Mutating a minibinder against the dehydratase FabZ

The target is 3-hydroxyacyl-[acyl-carrier-protein] dehydratase FabZ from Alphaproteobacteria, an enzyme of bacterial fatty acid synthesis. The site takes in a beta strand, one end of a helix and the loops around them.

Target sequence: MNKNITLEYNDIIKLIPHRHPFLMIDKIENLEENKKAIGIKMVSINEEYFKGHFPEYPVMPGVLIVEAMAQTAACLVSYSNKDYQGKKIVFLTGVDEAKFKKPIIPGNSVSLEVSFLNSRKNFFKFSGKAIVKNQVMAIANFSAMLTV

Starting minibinder, 65 residues: GVRFERDGNRLTATLERDGNSARVILEFDPATRLESSMRLRATSPELAREVIAAAHAEFNRQFMN

In silico complex, binder last:
């Protein structure tokens, strides 16, 4: 039976090798093995990427939104497959098309909803949405490579 | 190194090294000057990371200064 699986920061760092300041996600909610997961990103004005993007208008870069989706997907894969946990790295290698519909700004709590689509060999495909206050801010279909 | 091409609202960055390649295409909304879409294709994850970082830095240089 499905459970409401939540992963805290200390659980996440056991599943993927990403560390501060590159680790984008704070928490995983509603993880369903081999199906989907929700990554949570709390966006702070103190994040380094706001220094250059943009001084007059801080906006989370689109490429980093997709990276956060990929880290959420990496947690989903690693949690769902015990043989992978902490031993293999999932890297973003393709974005079919990401659309950035609304800006994500400091103070936003972002839900990165990621669903597994399919896989072949060491390539995994996902769909993702970035949601703030029930509004879709970004969507992407992306692929990642599992390194052994 | 990374080669850039700008065509209006589109910035393309390409990197080729040792038989591998990566290409990222960023489009921006001219009204807001923010990224509107992204496409990426890469044969290696290392080149993907490099080309994305380079494209982001070049975007900031061209559109923030």
């Amino acid at each position: 039976m499905n459970k409401n699986i939540t992963l805290e920061y200390n659980d996440i760092i056991k599943l993927i090798p990403h560390r501060h300041p590159f680790l984008m996600i704070d928490k995983i909610e509603n993880l369903e093995e081999n199906k989907k997961a929700i990554g949570i990103k709390m966006v702070s004005i103190n994040e380094e990427y706001f220094k250059g993007h943009f001084p007059e208008y801080p906006v989370m870069p689109g490429v980093l939104i997709v990276e956060a989706m990929a880290q959420t997907a990496a947690c989903l894969v690693s949690y769902s497959n015990k043989d992978y946990q902490g031993k293999k790295i999932v890297f973003l290698t393709g974005v079919d098309e990401a659309k950035f519909k609304k800006p994500i700004i400091p103070g936003n709590s972002v839900s990165l909803e990621v669903s597994f689509l399919n896989s072949r060999k060491n390539f995994f495909k996902f769909s993702g949405k970035a949601i703030v206050k029930n509004q879709v801010m970004a969507i992407a279909n992306f692929s990642a490579m599992l390194t052994v | 190194g990374v080669r850039f091409e700008r065509d209006g609202n589109r910035l393309t960055a390409t990197l080729e090294r040792d038989g591998n390649s990566a290409r990222v295409i960023l489009e921006f909304d001219p009204a807001t000057r923010l990224e509107s879409s992204m496409r990426l294709r890469a044969t290696s994850p290392e080149l993907a990371r490099e080309v994305i970082a380079a494209a982001h830095a070049e975007f900031n240089r061209q559109f923030m200064n």

In the starting design, the binder's fourth strand pairs with the target's backbone at Thr93, Val95, Ala98 and Phe100, while the binder's helix lies against target residues including His53, Val63 and Phe91. Each candidate adds mutations to the best design so far and is compared with it. All the structures and outcomes here come from computed predictions of the interface, and none is measured.

1. Would the His56Asn variant bind the target more weakly than the starting design, or more strongly? Result: More strongly, the prediction says. On the binder's helix, His56 lies against target His53, Pro61 and Val63, while the smaller asparagine keeps only Val63 in this model. Lost contacts do not explain a gain, though the ring may be an awkward fit here. Asn56 is carried forward.

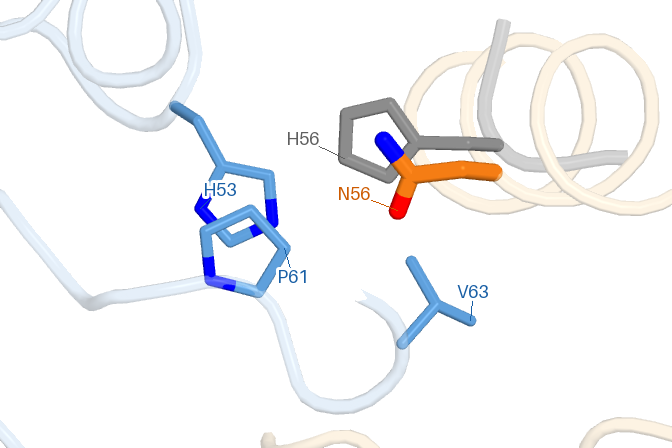
His56Asn beside target His53, Pro61 and Val63, with the old side chain in gray, the new one in orange and target residues in blue. Each close-up shows one of several predicted models, with close polar atoms joined by dashes; the discussion ignores those that don't recur across predictions.

2. What does Asn60His do to the interaction with the target? Result: It is predicted to loosen it. Asn60, a turn further along the binder's helix, hydrogen-bonds to target His53 and rests against Phe54. Histidine trades these for a hydrogen bond to the backbone of target Gly52. The compact amide seems the better match for this loop, and it stays.

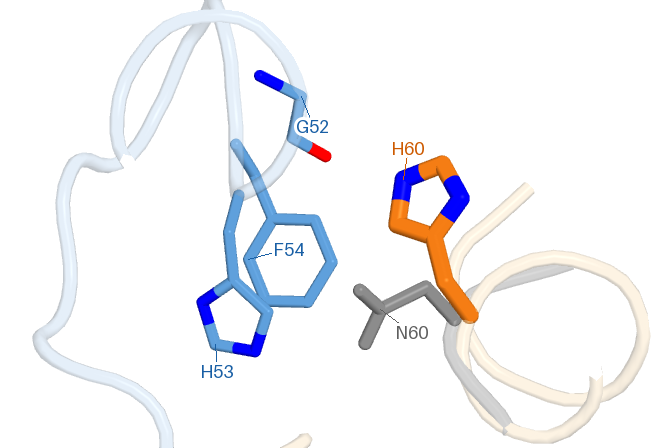
Asn60His with target Gly52, His53 and Phe54.

3. Should we expect Leu26Phe/Ile52Phe to leave binding intact, or change it? Result: Expect a large change for the worse. On the binder's third strand, position 26 loses its faint touch with target Val63. On the helix, Phe52 keeps Val63 and adds target Leu92, while binder Met38 shifts from target Val63 to Val95. The rings may crowd this hydrophobic patch, but their effects cannot be separated. Both are dropped.

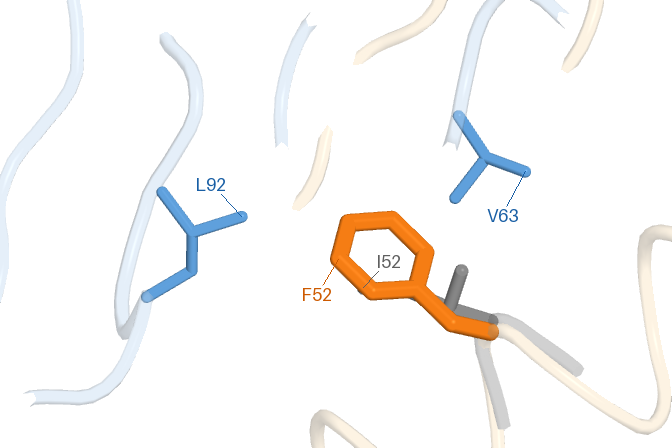
Ile52Phe with target Val63 and Leu92.

4. How is binding affected by Ser36Ile/Met38Arg? Result: Very negatively, as modelled. Both fourth-strand positions keep their backbone hydrogen bonds, and Arg38 meets target Val63 and Phe100 as methionine does. Elsewhere, binder Leu34, Glu35 and Ile52 lose their links to target Pro103, Gly62 and Val63, respectively. Placing a charge among hydrophobic residues is a plausible cost, though Ile36 may contribute too. Neither is kept.

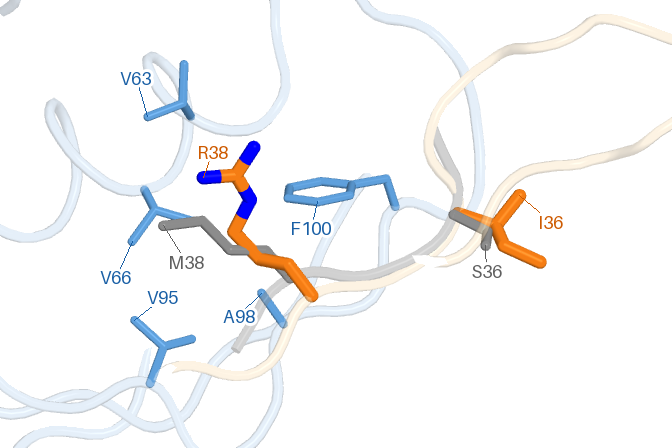
Ser36Ile/Met38Arg with target Val63, Val66, Val95, Ala98 and Phe100.

5. Would Arg49Ile bind more weakly than the best design so far, or more strongly? Result: More weakly, by prediction. Arg49, on the binder's helix, only grazes target Phe91. Isoleucine makes no lasting contact, and binder Pro45 parts from target Thr93. Arginine's reach may help seat this end of the helix, and it is retained.

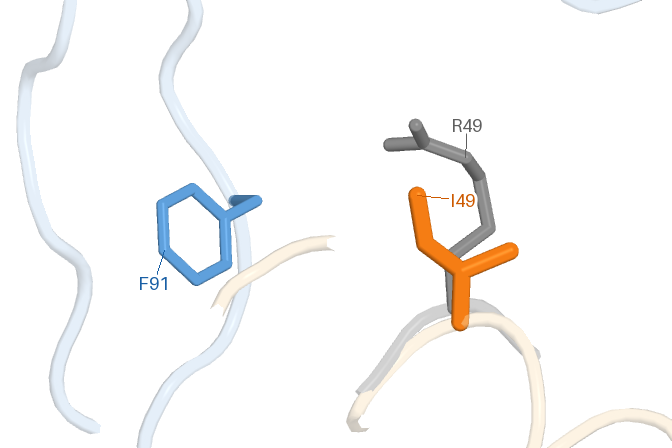
Arg49Ile with target Phe91.

6. What does Leu40Asn do to the interaction? Result: It loosens the modelled interaction. From the fourth strand, Leu40 lies along target Leu92, Thr93, Gly94 and Val95. Asparagine adds a hydrogen bond to the Val95 backbone but lets go of Leu92 and Thr93, and binder Arg39 loses its salt bridge to target Glu97. The polar bond apparently cannot repay the lost hydrophobic packing, so leucine stays.

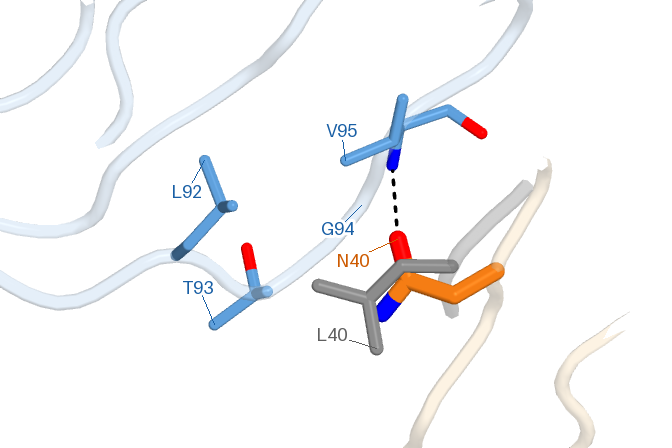
Leu40Asn with target Leu92, Thr93, Gly94 and Val95.

7. Should we expect Leu34Arg/Ser37Trp to preserve binding, or change it? Result: The predicted change is for the better. At the start of the fourth strand, Arg34 keeps leucine's contacts with target Val59 and Pro103 and extends to Tyr57 and Lys102. Trp37, like the serine before it, only skims the target strand. Binder Leu26 settles against target Val63, although the Arg39 salt bridge is lost. Arginine's length may be what helps, but this candidate cannot divide the credit. Both mutations are carried forward.

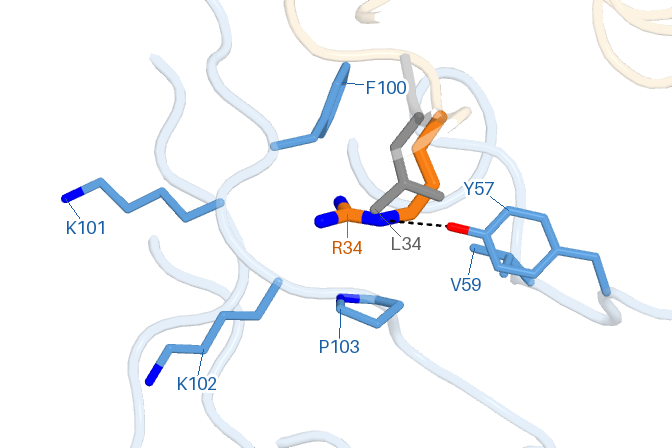
Leu34Arg with target Tyr57, Val59 and Phe100 through Pro103.

8. How is binding affected by Leu40Arg? Result: Negatively, and by a wide computed margin. Arginine forms a salt bridge with target Glu67 and a hydrogen bond to the Leu92 backbone, but gives up leucine's contacts with Thr93 and Gly94. Binder Ala42 and Pro45 also stop nestling against target Thr93. Accommodating a long, charged side chain probably costs more than the new bonds return. Leu40 remains.

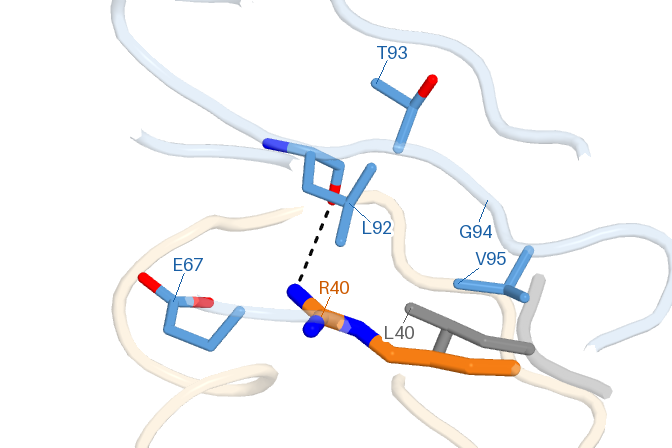
Leu40Arg with target Glu67 and Leu92 through Val95.

9. Would the Asn56Leu variant be a weaker binder, or a stronger one? Result: Probably neither; the predictions are roughly equal. In the best design so far, Asn56 touches target Pro61 and Val63. Leucine keeps these and adds Leu64, while binder Arg34 loses target Tyr57. The side chains are similar in size, suggesting that fit matters more than polarity here. Asn56 stays.

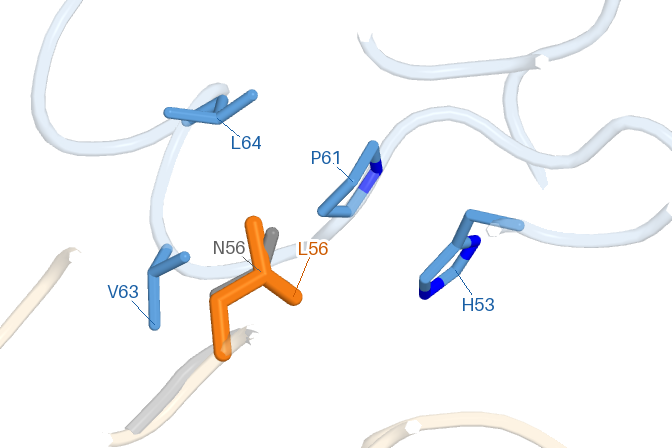
Asn56Leu with target His53, Pro61, Val63 and Leu64.

10. What does Arg34Tyr do to the interaction with FabZ? Result: It is computed to loosen it. Tyrosine holds on to target Val59 and Pro103 and picks up Phe100, but misses Tyr57 and Lys102. A rigid ring may span these loops less well than a flexible arginine, which keeps its place.

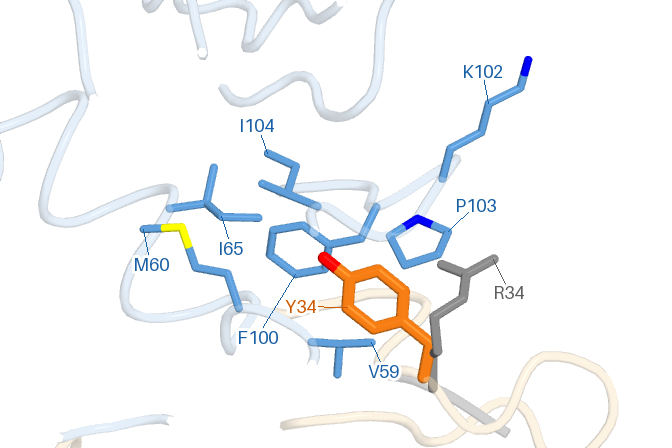
Arg34Tyr with target residues including Val59, Phe100, Lys102 and Pro103.

11. Should Glu35Trp leave binding intact, or alter it? Result: Predicted binding gets much worse. Glu35, on the fourth strand, hydrogen-bonds to the backbone of target Gly62. Tryptophan lies against Gly62, Val63 and Phe100 without that bond, and binder Leu26, Arg34 and Pro45 all shed contacts. Bulk seems a poor substitute for a well-placed polar group, and the mutation is dropped.

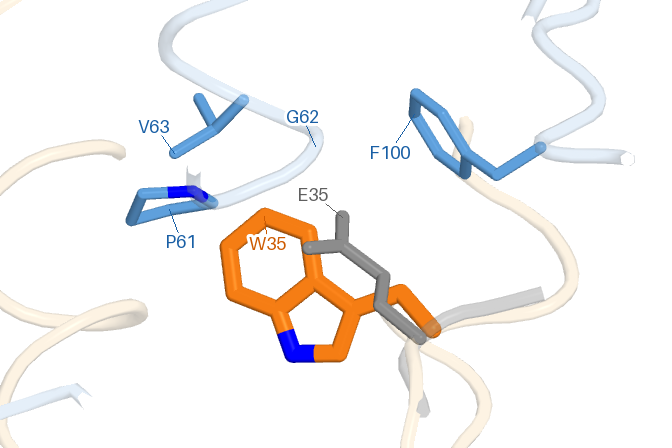
Glu35Trp with target Pro61, Gly62, Val63 and Phe100.

12. How does binding respond to Leu40Val? Result: Very negatively, in the prediction. Valine preserves the backbone pairing with target Val95 but falls short of Leu92 and Thr93, as asparagine does. Binder Arg49 also loses contact with target Phe22. Being hydrophobic is apparently not enough at this position without leucine's extra length, so Leu40 is kept.

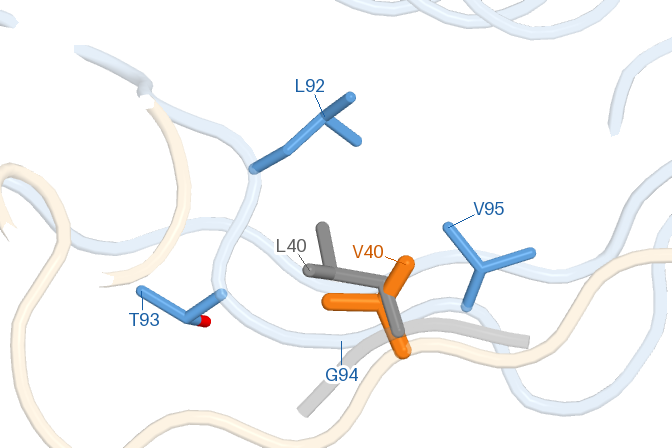
Leu40Val with target Leu92, Thr93, Gly94 and Val95.

13. Would Glu35Gln bind more weakly than the best design so far, or more strongly? Result: More strongly, as modelled. Glutamine keeps the hydrogen bond to the target's Gly62 backbone, adds another to that of Val63, and leans on Pro61 in place of Phe100. Binder Trp37 gains a hydrogen bond to target Glu97. A neutral amide is generally cheaper to bury than a carboxylate, which may explain why it suits the tip of the target helix. Gln35 is carried forward.

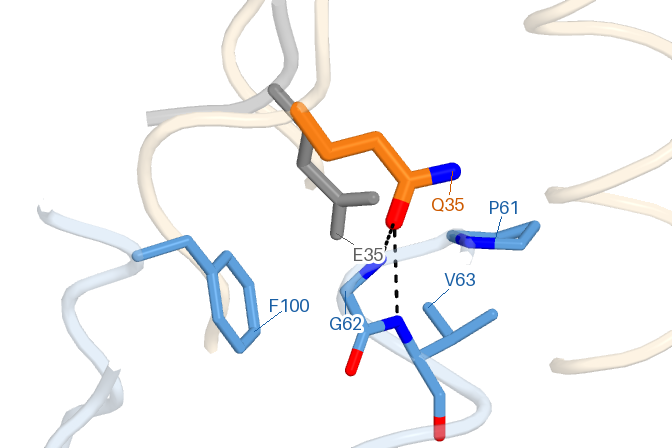
Glu35Gln with target Pro61, Gly62, Val63 and Phe100.

14. What does Gln35Thr/Pro45Trp do to the interaction? Result: It is predicted to loosen it greatly. The shorter threonine touches target Phe100 and forfeits the bonds to Gly62 and Val63. Early in the binder's helix, Pro45 fits against target Phe91, Thr93 and Met145, whereas tryptophan meets only Phe91. Either loss could matter, and a new salt bridge from binder Arg41 to target Asp96 does not rescue the pair. Both are discarded.

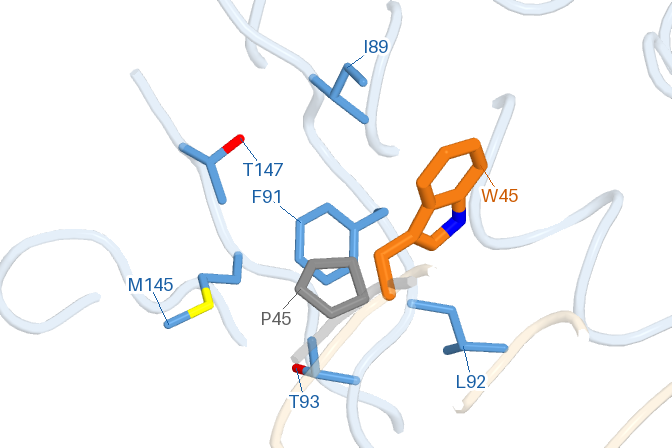
Pro45Trp with target residues including Phe91, Thr93 and Met145.

15. Should we expect Asn56Ser to leave binding as it is, or change it? Result: The computed change is sharply for the worse. Asparagine rests on target Pro61 and Val63, while serine scarcely reaches Val63. Binder Gln35 also loses its contact with target Pro61 and its bond to Gly62. Serine is probably too small to fill the space and support that neighbor. Asn56 remains.

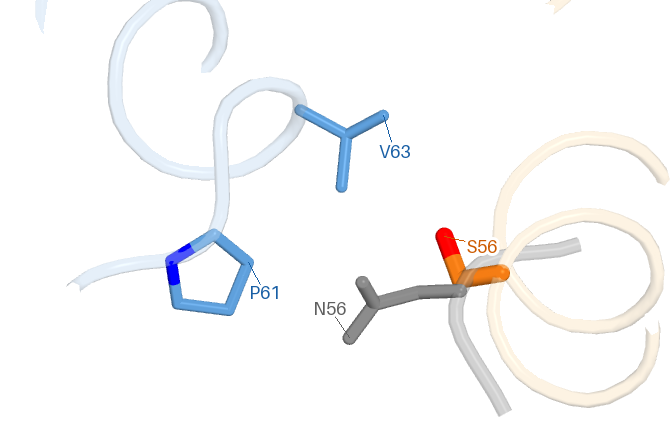
Asn56Ser with target Pro61 and Val63.

16. How is binding affected by Arg41His? Result: It isn't, really, as far as the prediction goes. Either side chain at this fourth-strand position makes only glancing contact with target Thr93, so there seems little to gain or lose. The design keeps Arg41.

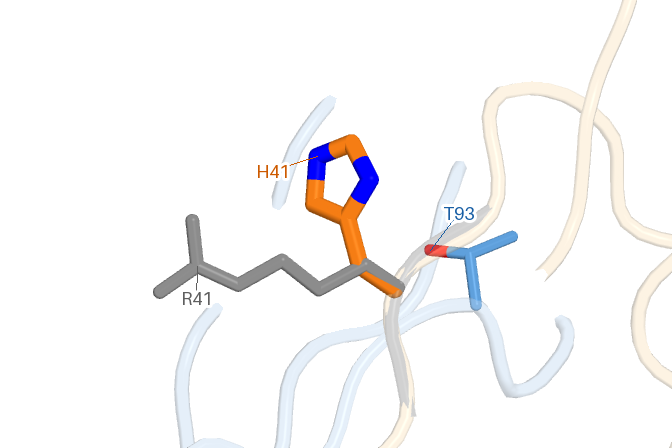
Arg41His with target Thr93.

17. Would the Arg34Gly variant hold the target more weakly, or more strongly? Result: Far more weakly, by prediction. Arg34 now lies against target Val59, Lys102 and Pro103 and hydrogen-bonds to the backbone of Phe100 and Lys101. Glycine has no stable contact with the target and may also make the strand more flexible. This suggests that the arginine side chain is an anchor, and it stays.

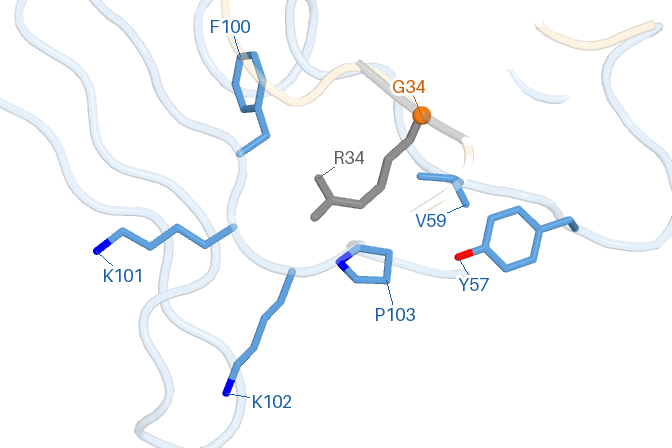
Arg34Gly with target Tyr57, Val59 and Phe100 through Pro103.

The best design overall is candidate 13, which carries Leu34Arg/Glu35Gln/Ser37Trp/His56Asn. It is predicted to bind far better than the starting design, and its interface is modelled with confidence.

Final sequence: GVRFERDGNRLTATLERDGNSARVILEFDPATRRQSWMRLRATSPELAREVIAAANAEFNRQFMN

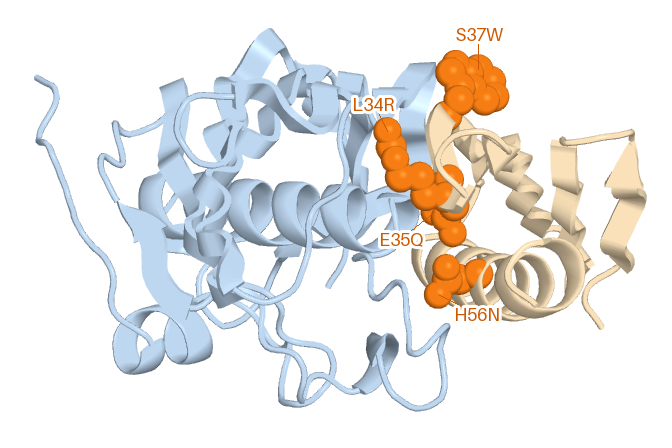
The final complex, with the target in pale blue, the binder in pale orange and the side chains that differ from the start as orange spheres.

So what does FabZ want from a binder? The predictions favor a strand that pairs with the target's backbone through binder positions 36, 38, 40 and 42, with closely fitted side chains along it. Position 40 does best with leucine, hydrophobic and long enough to reach target Leu92 and Thr93. Position 34 favors a long, flexible arginine between the target's loops, and position 35 a neutral glutamine bonded to the backbone of target Gly62 and Val63. Binder Met38 and Ile52 cover the hydrophobic patch at target Val63, binder Pro45 sits by target Phe91, and binder Trp37 meets target Glu97, though none of these is mutated alone.

On the binder's helix, the predictions favor a medium-sized asparagine or leucine at 56, asparagine over histidine at 60, and arginine over isoleucine at 49. They argue against shortening or charging Leu40, stripping the side chain from 34, shrinking 56 to serine or putting tryptophan at 35. Paired mutations also caution, less firmly, against a charge at 38 and large rings at 26, 45 and 52. In these models, a new hydrogen bond or salt bridge is a poor trade when it costs close packing against the target's strand.